The target was prefoldin subunit alpha from Methanosarcina acetivorans.

Target sequence: MAEVSEEIRNLAARHQELQRQAEALRQEMGMIQTSISSCDQTIVTINELKAASEAGKPAETMVPVGFGSYVYAEVKNPDRIIVNLGAEFSAEETAEEAIETLNRRKEQLTKILEQMNASLTRLTQGMQTLEAEAAKLQPGQA

Starting minibinder: SSEILEYLASFPLEEAKEKNREIVEELLREGKEKEAKRLVEDFSIKMGLAGYDYINKNRKYVII

All structures and effects described here were computed, by predicting each complex and assessing its interface, and none was measured.

The first mutant, Tyr54→Trp in the binder's loop after helix 3, was a poorer predicted binder than its parent, the starting design. Tyrosine had rested against target Ser35 and Arg105 and hydrogen-bonded to the arginine. Tryptophan found no lasting partner and the binder shifted, suggesting that the larger ring fitted this site poorly.

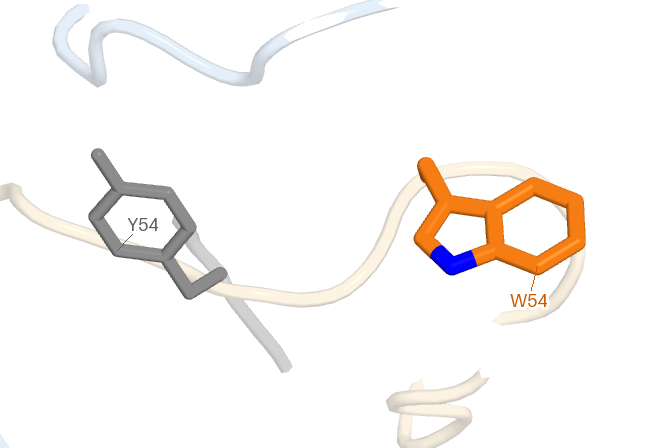
Tyr54→Trp with the parent overlaid on the new pose, the old side chain gray and the new one orange; target residues, blue in other close-ups, are too distant to appear. Here and below, any dashes link polar atoms that lie close in one sampled model; a bond that most other predictions lack is treated as absent in the text.

Asp53→Glu/Tyr54→Trp/Val62→Arg left predicted binding about the same, and the parent was retained. Both loop positions lost their contacts, including Asp53's hydrogen bonds to target Asn84 and Ala87. In an altered pose, Arg62 on the binder's strand reached target Arg14 despite their like charges, and binder Arg21 paired with target Glu88. These gains may have offset the losses.

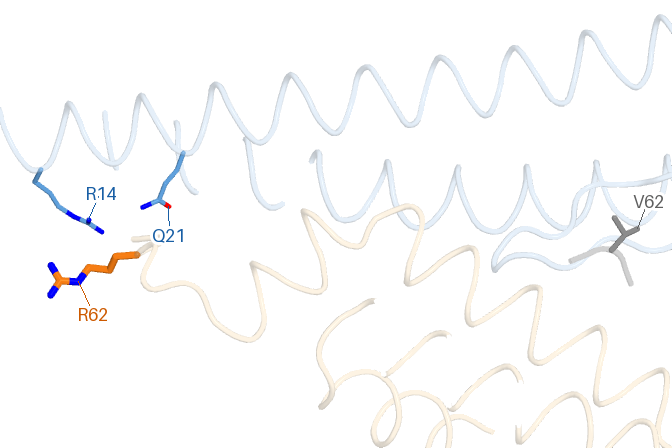
Val62→Arg near target Arg14 and Gln21, with the parent overlaid on the new pose.

The calculation was also indifferent to Asn58→Ala/Arg59→Gln/Ile63→Lys. Ile63, on the binder's strand, had lain against target Phe89 and Ala91 and paired its backbone with target Ser90 and Glu92. Lysine exchanged all this for a salt bridge to Glu92, close to the like charge of target Arg80. In the binder's loop, Gln59 hydrogen-bonded to target Asn84, perhaps helping to compensate, while position 58 stayed out of contact.

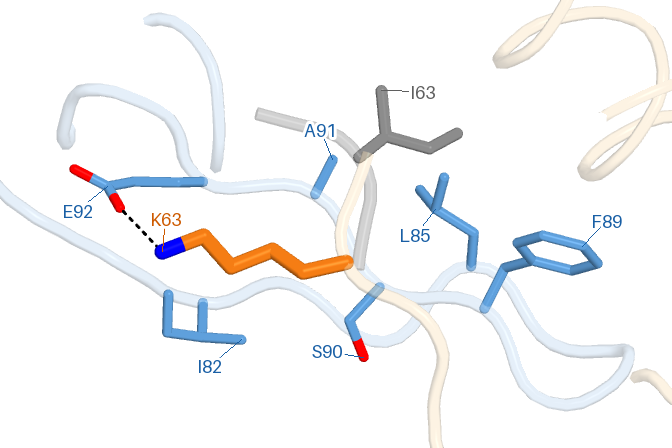
Ile63→Lys beside target Phe89, Ser90, Ala91 and Glu92.

Tyr52→Ser/Arg59→Ser/Lys60→Ser was slightly favored and became the parent. Of these loop residues, only Arg59 had made substantial contact, against target Glu88, and the serines contributed almost none. However, Arg21 in binder helix 2 gained a salt bridge to Glu88. Removing two nearby positive charges may have freed that glutamate for a new partner, although no substitution was tested alone.

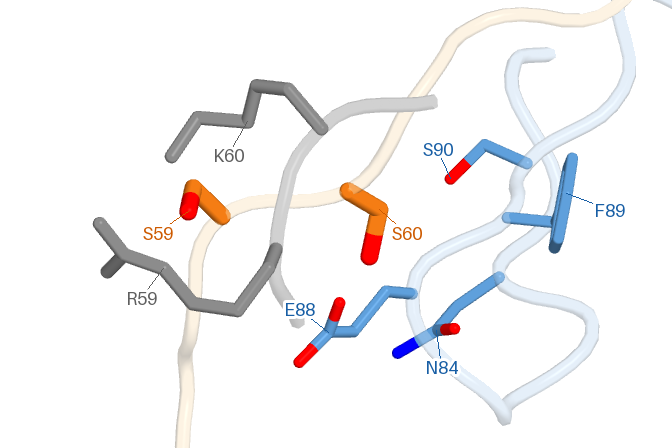
Arg59→Ser/Lys60→Ser with target Asn84, Glu88, Phe89 and Ser90.

The predicted effect of Ile45→Val/Asp53→Glu/Tyr54→Phe/Val62→Arg was neutral, so it was not carried forward. In helix 3, the shorter Val45 kept target Gln108 and Ile112 but no longer reached Arg105 or Leu109. Binder Glu53 preserved the aspartate's contacts. Phe54, lacking a hydroxyl, lost the hydrogen bond to target Arg105 and lay against target Thr34, Ser35 and Ser38. Backbone pairing between binder Arg62 and target Ser90 possibly balanced these losses.

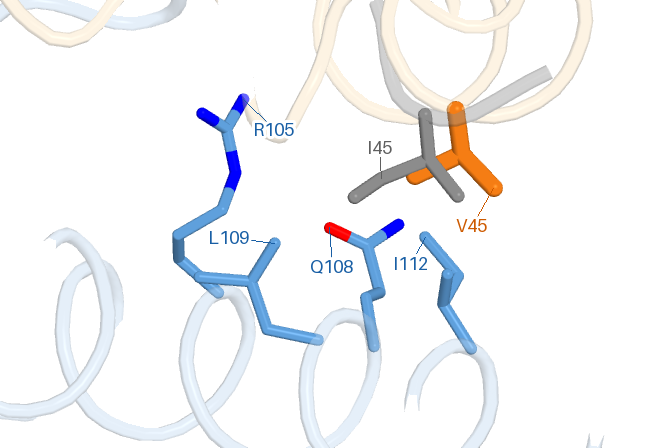
Ile45→Val facing target Arg105, Gln108, Leu109 and Ile112.

Lys37→Thr/Val40→Tyr was predicted to diminish binding severely, and the mutant could not be placed reliably on the target. In the parent's helix 3, Lys37 had touched target Leu85, hydrogen-bonded to Thr101 and formed a salt bridge with Glu93, while Val40 nestled against target Leu85 and Phe89. Threonine lacks lysine's reach and charge, and tyrosine may be too bulky for the valine's space. Either could have been responsible.

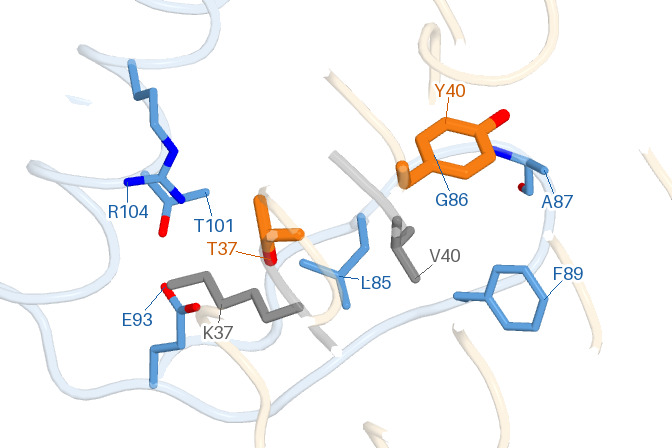
Lys37→Thr/Val40→Tyr with target Leu85, Phe89, Glu93 and Thr101.

Ser44→Val/Ile45→Phe/Ala50→Ser/Ser60→Asn made no appreciable predicted difference, and the parent stayed. In helix 3, Val44 traded serine's hydrogen bonds to the backbone of target Leu85 and Ala87 for nonpolar contact with Gly86 and Ala87, while Phe45 met the same target residues as isoleucine. The binder moved, its loop losing contact with target Arg105 at position 50 and gaining a hydrogen bond to target Asn84 at position 60.

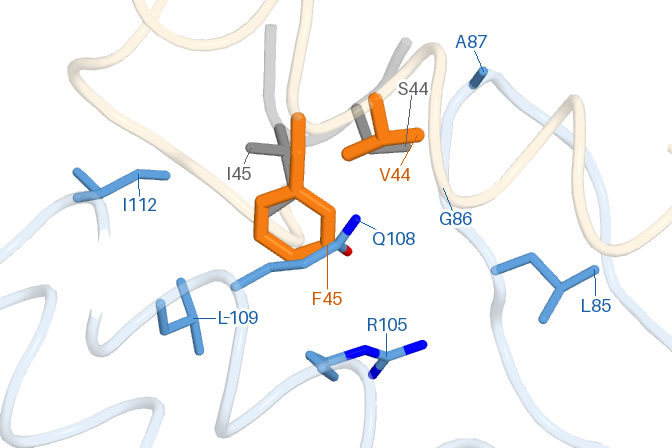
Ser44→Val/Ile45→Phe near target Gly86, Ala87, Arg105 and Ile112.

Predicted binding was weaker with Lys37→Arg/Ser44→Asp. Binder Arg37 preserved most of lysine's interactions, and Asp44 added a salt bridge to target Arg105. Against that, the hydrogen bond from position 44 to target Leu85 disappeared, and binder Ile45 lost target Ile112. One possibility is that stripping water from a carboxylate so near the target backbone cost more than the salt bridge returned.

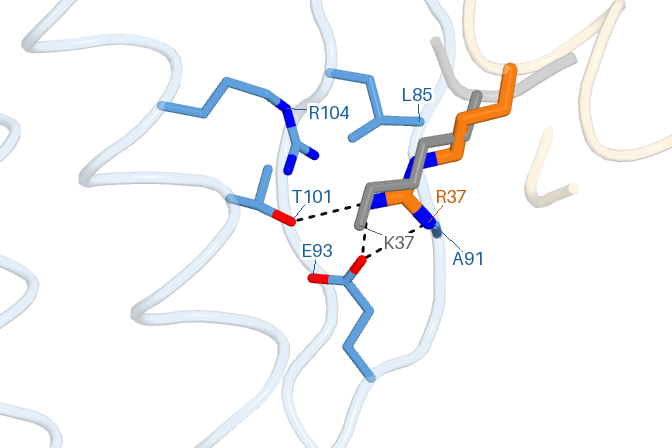
Lys37→Arg among target Leu85, Glu93, Thr101 and Arg104.

Arg21→Trp/Ser44→Gln/Ile55→Leu was disfavored by the calculation. Binder Trp21 still touched target Phe89 but could not form arginine's salt bridge to Glu88. Gln44, like the aspartate before it, lost the hydrogen bond to target Leu85, hinting that larger polar groups suited this spot poorly. In the binder's loop, Leu55 kept target Met31 and added Thr34, apparently without making up the difference.

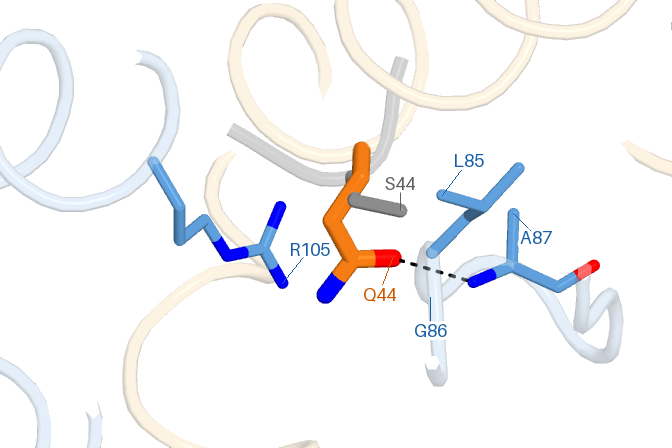
Ser44→Gln beside target Leu85, Gly86, Ala87 and Arg105.

The single substitution Glu33→Lys, in helix 3, left predicted binding essentially unchanged and was set aside. Neither side chain made sustained contact with the target, so the reversed charge had no direct partner. Elsewhere the changes were mixed: binder Leu49 gained target Ile32 and Leu109, for example, while binder Arg21 lost its salt bridge.

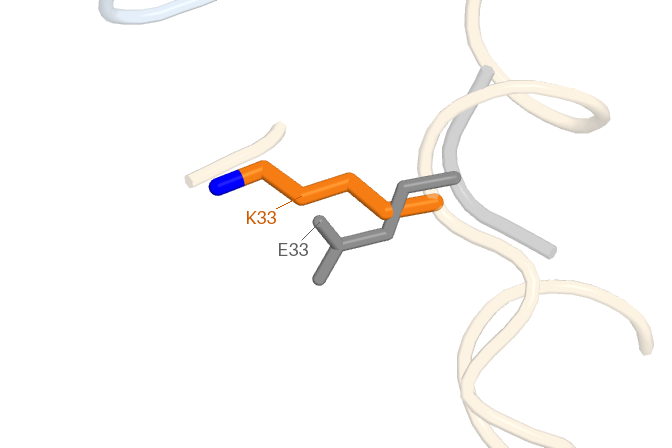
Glu33→Lys, with no target residue near enough to be shown.

Val24→Tyr/Ile63→His had a negative predicted effect. Tyr24, in helix 2, maintained valine's contact with target Phe89. His63, however, gave up isoleucine's contacts with target Phe89 and Ala91 and its backbone pairing with Ser90, hydrogen-bonding to target Gln41 in a shifted pose. Losing a branched, nonpolar residue well suited to a strand plausibly loosened this edge, though the added bulk at binder position 24 may also have mattered.

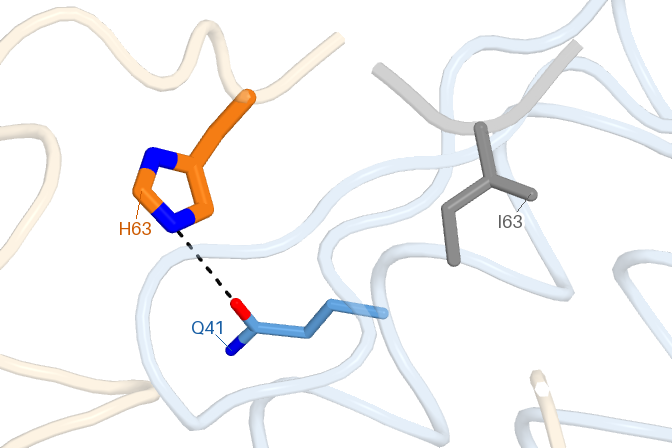
Ile63→His near target Gln41, with the parent superimposed on the new pose.

Val24→Phe/Ile55→Asn/Tyr61→Lys gave a poorer predicted binder. Tyr61, on the binder's strand, had paired its backbone with target Glu88 and Ser90 and leaned against Glu88 and Phe89. With the binder repositioned, lysine only grazed target Pro64. Binder Asn55 lost isoleucine's contact with target Met31, while Phe24 still met target Phe89. Disrupted strand pairing was a likely contributor, but the three effects could not be separated.

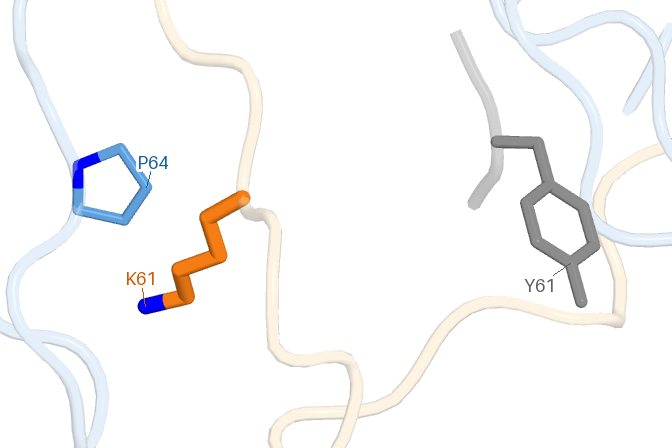
Tyr61→Lys near target Pro64, with the parent superimposed on the new pose.

Glu25→Phe/Ser60→Lys was predicted to boost binding and became the parent. Glu25, in helix 2, had had no steady partner, whereas phenylalanine joined the nonpolar cluster around target Phe89. The lysine restored at binder position 60 now engaged target Glu88 through both a salt bridge and a backbone hydrogen bond. Both changes matched the local chemistry and seemingly outweighed losses such as binder Lys37's hold on target Thr101.

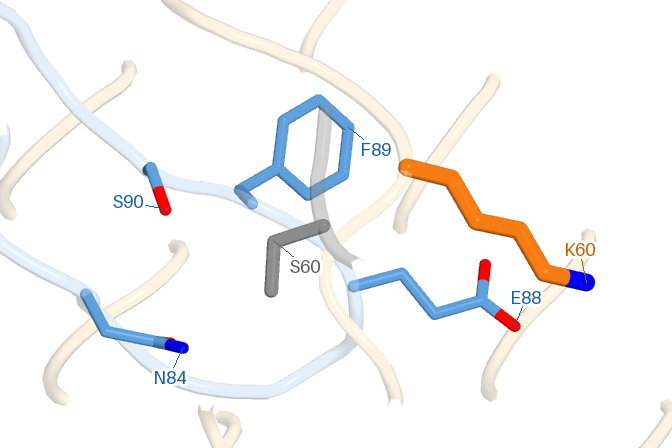
Ser60→Lys alongside target Asn84, Glu88, Phe89 and Ser90.

With Arg38→Asp/Ile45→His/Gly51→Ser/Ser59→Leu, predicted binding was far weaker, and no trustworthy arrangement of the complex emerged. In the parent's helix 3, Arg38 had lain against target Arg104 despite their like charges, and Ile45 had covered target Gln108, Leu109 and Ile112. In its loop, Gly51 had skimmed target Ser35, and Ser59 had hydrogen-bonded to target Ser90. Lost nonpolar contact, a missing hydroxyl or a less flexible loop could each have contributed.

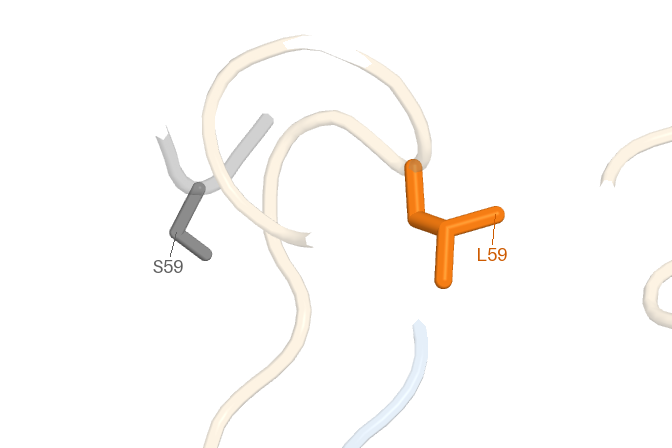
Ser59→Leu with the parent overlaid on the new pose and no target residue within drawing range.

Ser44→Val/Ser52→Lys/Val62→Tyr/Ile64→Arg was a better predicted binder and was carried forward. Binder Val44 sat against target Gly86 without serine's hydrogen bonds, and Lys52 reached target Met31. On the strand, the larger Tyr62 kept target Ser90 and exchanged Ala91 for Ile82, while the terminal Arg64 only brushed target Glu92. Binder Asp53 also regained target Gly86 and Ala87. Broader contact may explain the improvement, which could not be assigned to one substitution.

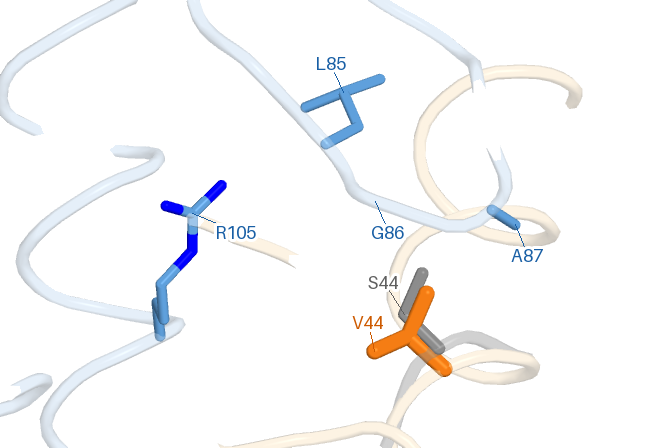
Ser44→Val next to target Leu85, Gly86, Ala87 and Arg105.

Ser59→Thr/Tyr61→Phe/Tyr62→Ile was neither favored nor disfavored, leaving the parent in place. Binder Thr59 preserved the hydrogen bond to target Ser90, and Phe61 reproduced tyrosine's contacts, suggesting that the ring mattered more there than the hydroxyl. Binder Ile62 kept target Ser90 but lost Ile82, at no evident cost in this combination.

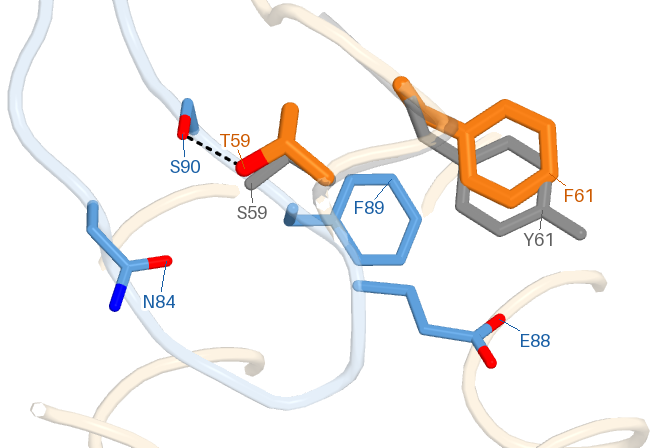
Ser59→Thr/Tyr61→Phe with target Asn84, Glu88, Phe89 and Ser90.

The predicted effect of Glu41→Trp/Ile45→Asn/Tyr54→Glu was negative. In helix 3, Trp41 spread over target Thr101, Arg104 and Arg105 but forfeited the salt bridge to Arg104, and Asn45 gained hydrogen bonds while losing target Ile112. Binder Tyr54 had by now settled against target Leu85, Arg105 and Leu109, contacts that glutamate did not keep. Polar groups were probably poor replacements on this partly hydrophobic surface, and binder Lys37 also lost its salt bridge to target Glu93.

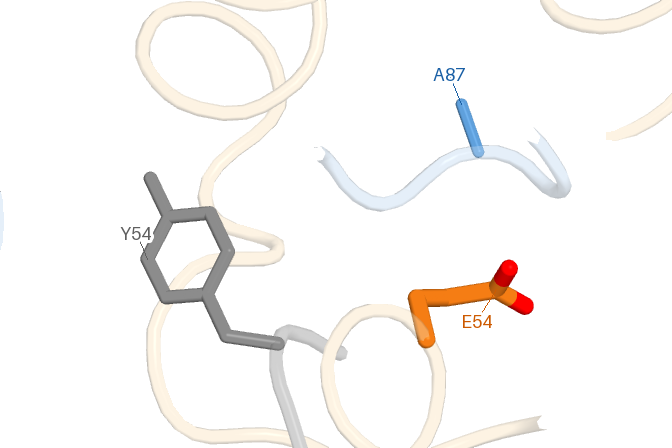
Tyr54→Glu near target Ala87, with the parent overlaid on the new pose.

Glu33→Lys, made again on the current parent, gave slightly stronger predicted binding and was kept. Where glutamate had made no stable contact, lysine now hydrogen-bonded to the backbone of target Glu92, and binder Ser59 added contacts with target Phe89. The same substitution had been neutral earlier, so its value apparently depended on the surrounding sequence.

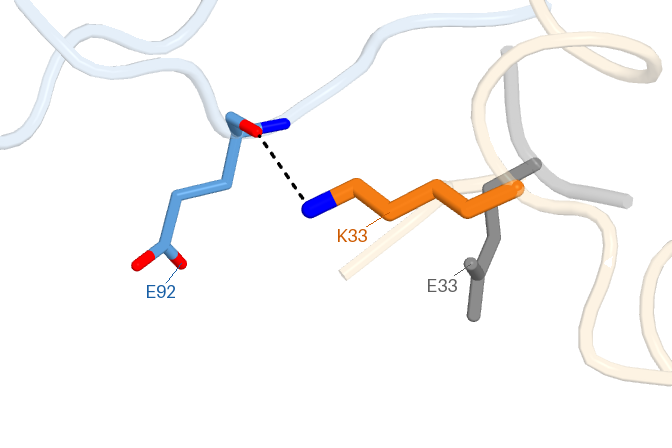
Glu33→Lys beside target Glu92.

This mutant was the best overall, with a confidently modelled interface and far stronger predicted binding than the starting design. It differed from the start by Glu25→Phe/Glu33→Lys/Ser44→Val/Tyr52→Lys/Arg59→Ser/Val62→Tyr/Ile64→Arg.

Final sequence: SSEILEYLASFPLEEAKEKNREIVFELLREGKKKEAKRLVEDFVIKMGLAGKDYINKNSKYYIR

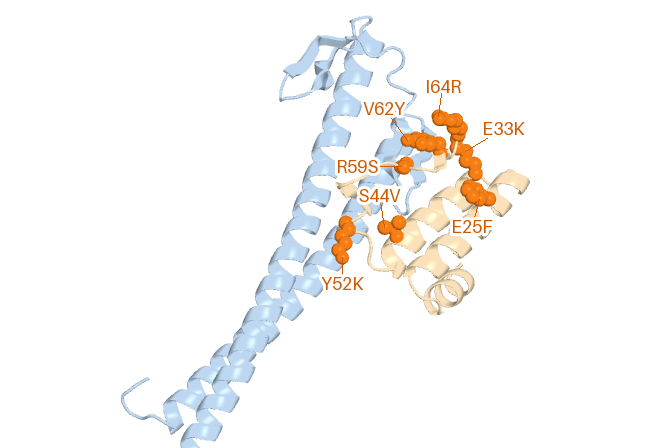
The whole final complex, with the target pale blue, the binder pale orange and side chains that differ from the start as orange spheres.

The predictions favored a binder that surrounded target Phe89 and paired with the strand carrying it. Binder Arg21, Val24, Phe25 and Val40 gathered around that ring from the helices, while an aromatic residue at 61 and isoleucine at 63 combined side-chain contact with backbone hydrogen bonds. A small hydroxyl-bearing residue suited binder position 59, and a compact serine or valine suited 44, opposite target Gly86. Against the target helix spanning Arg105 to Ile112, the preference was for a nonpolar residue at binder position 45 and tyrosine at 54, where phenylalanine was tolerated in combination.

Around this core, the calculation favored complementary charges: binder Lys37, Glu41, Lys60 and Arg64 paired with target Glu93, Arg104, Glu88 and Glu92, respectively, and binder Lys33 added a backbone contact. It disfavored tryptophan at binder position 54 as a lone change. The other features to avoid were seen only in combined substitutions and were therefore less certain: larger polar residues at 44, polar residues at 45, lysine at 61, histidine at 63, bulky rings at 24, and especially the loss of Lys37 together with a large ring at 40.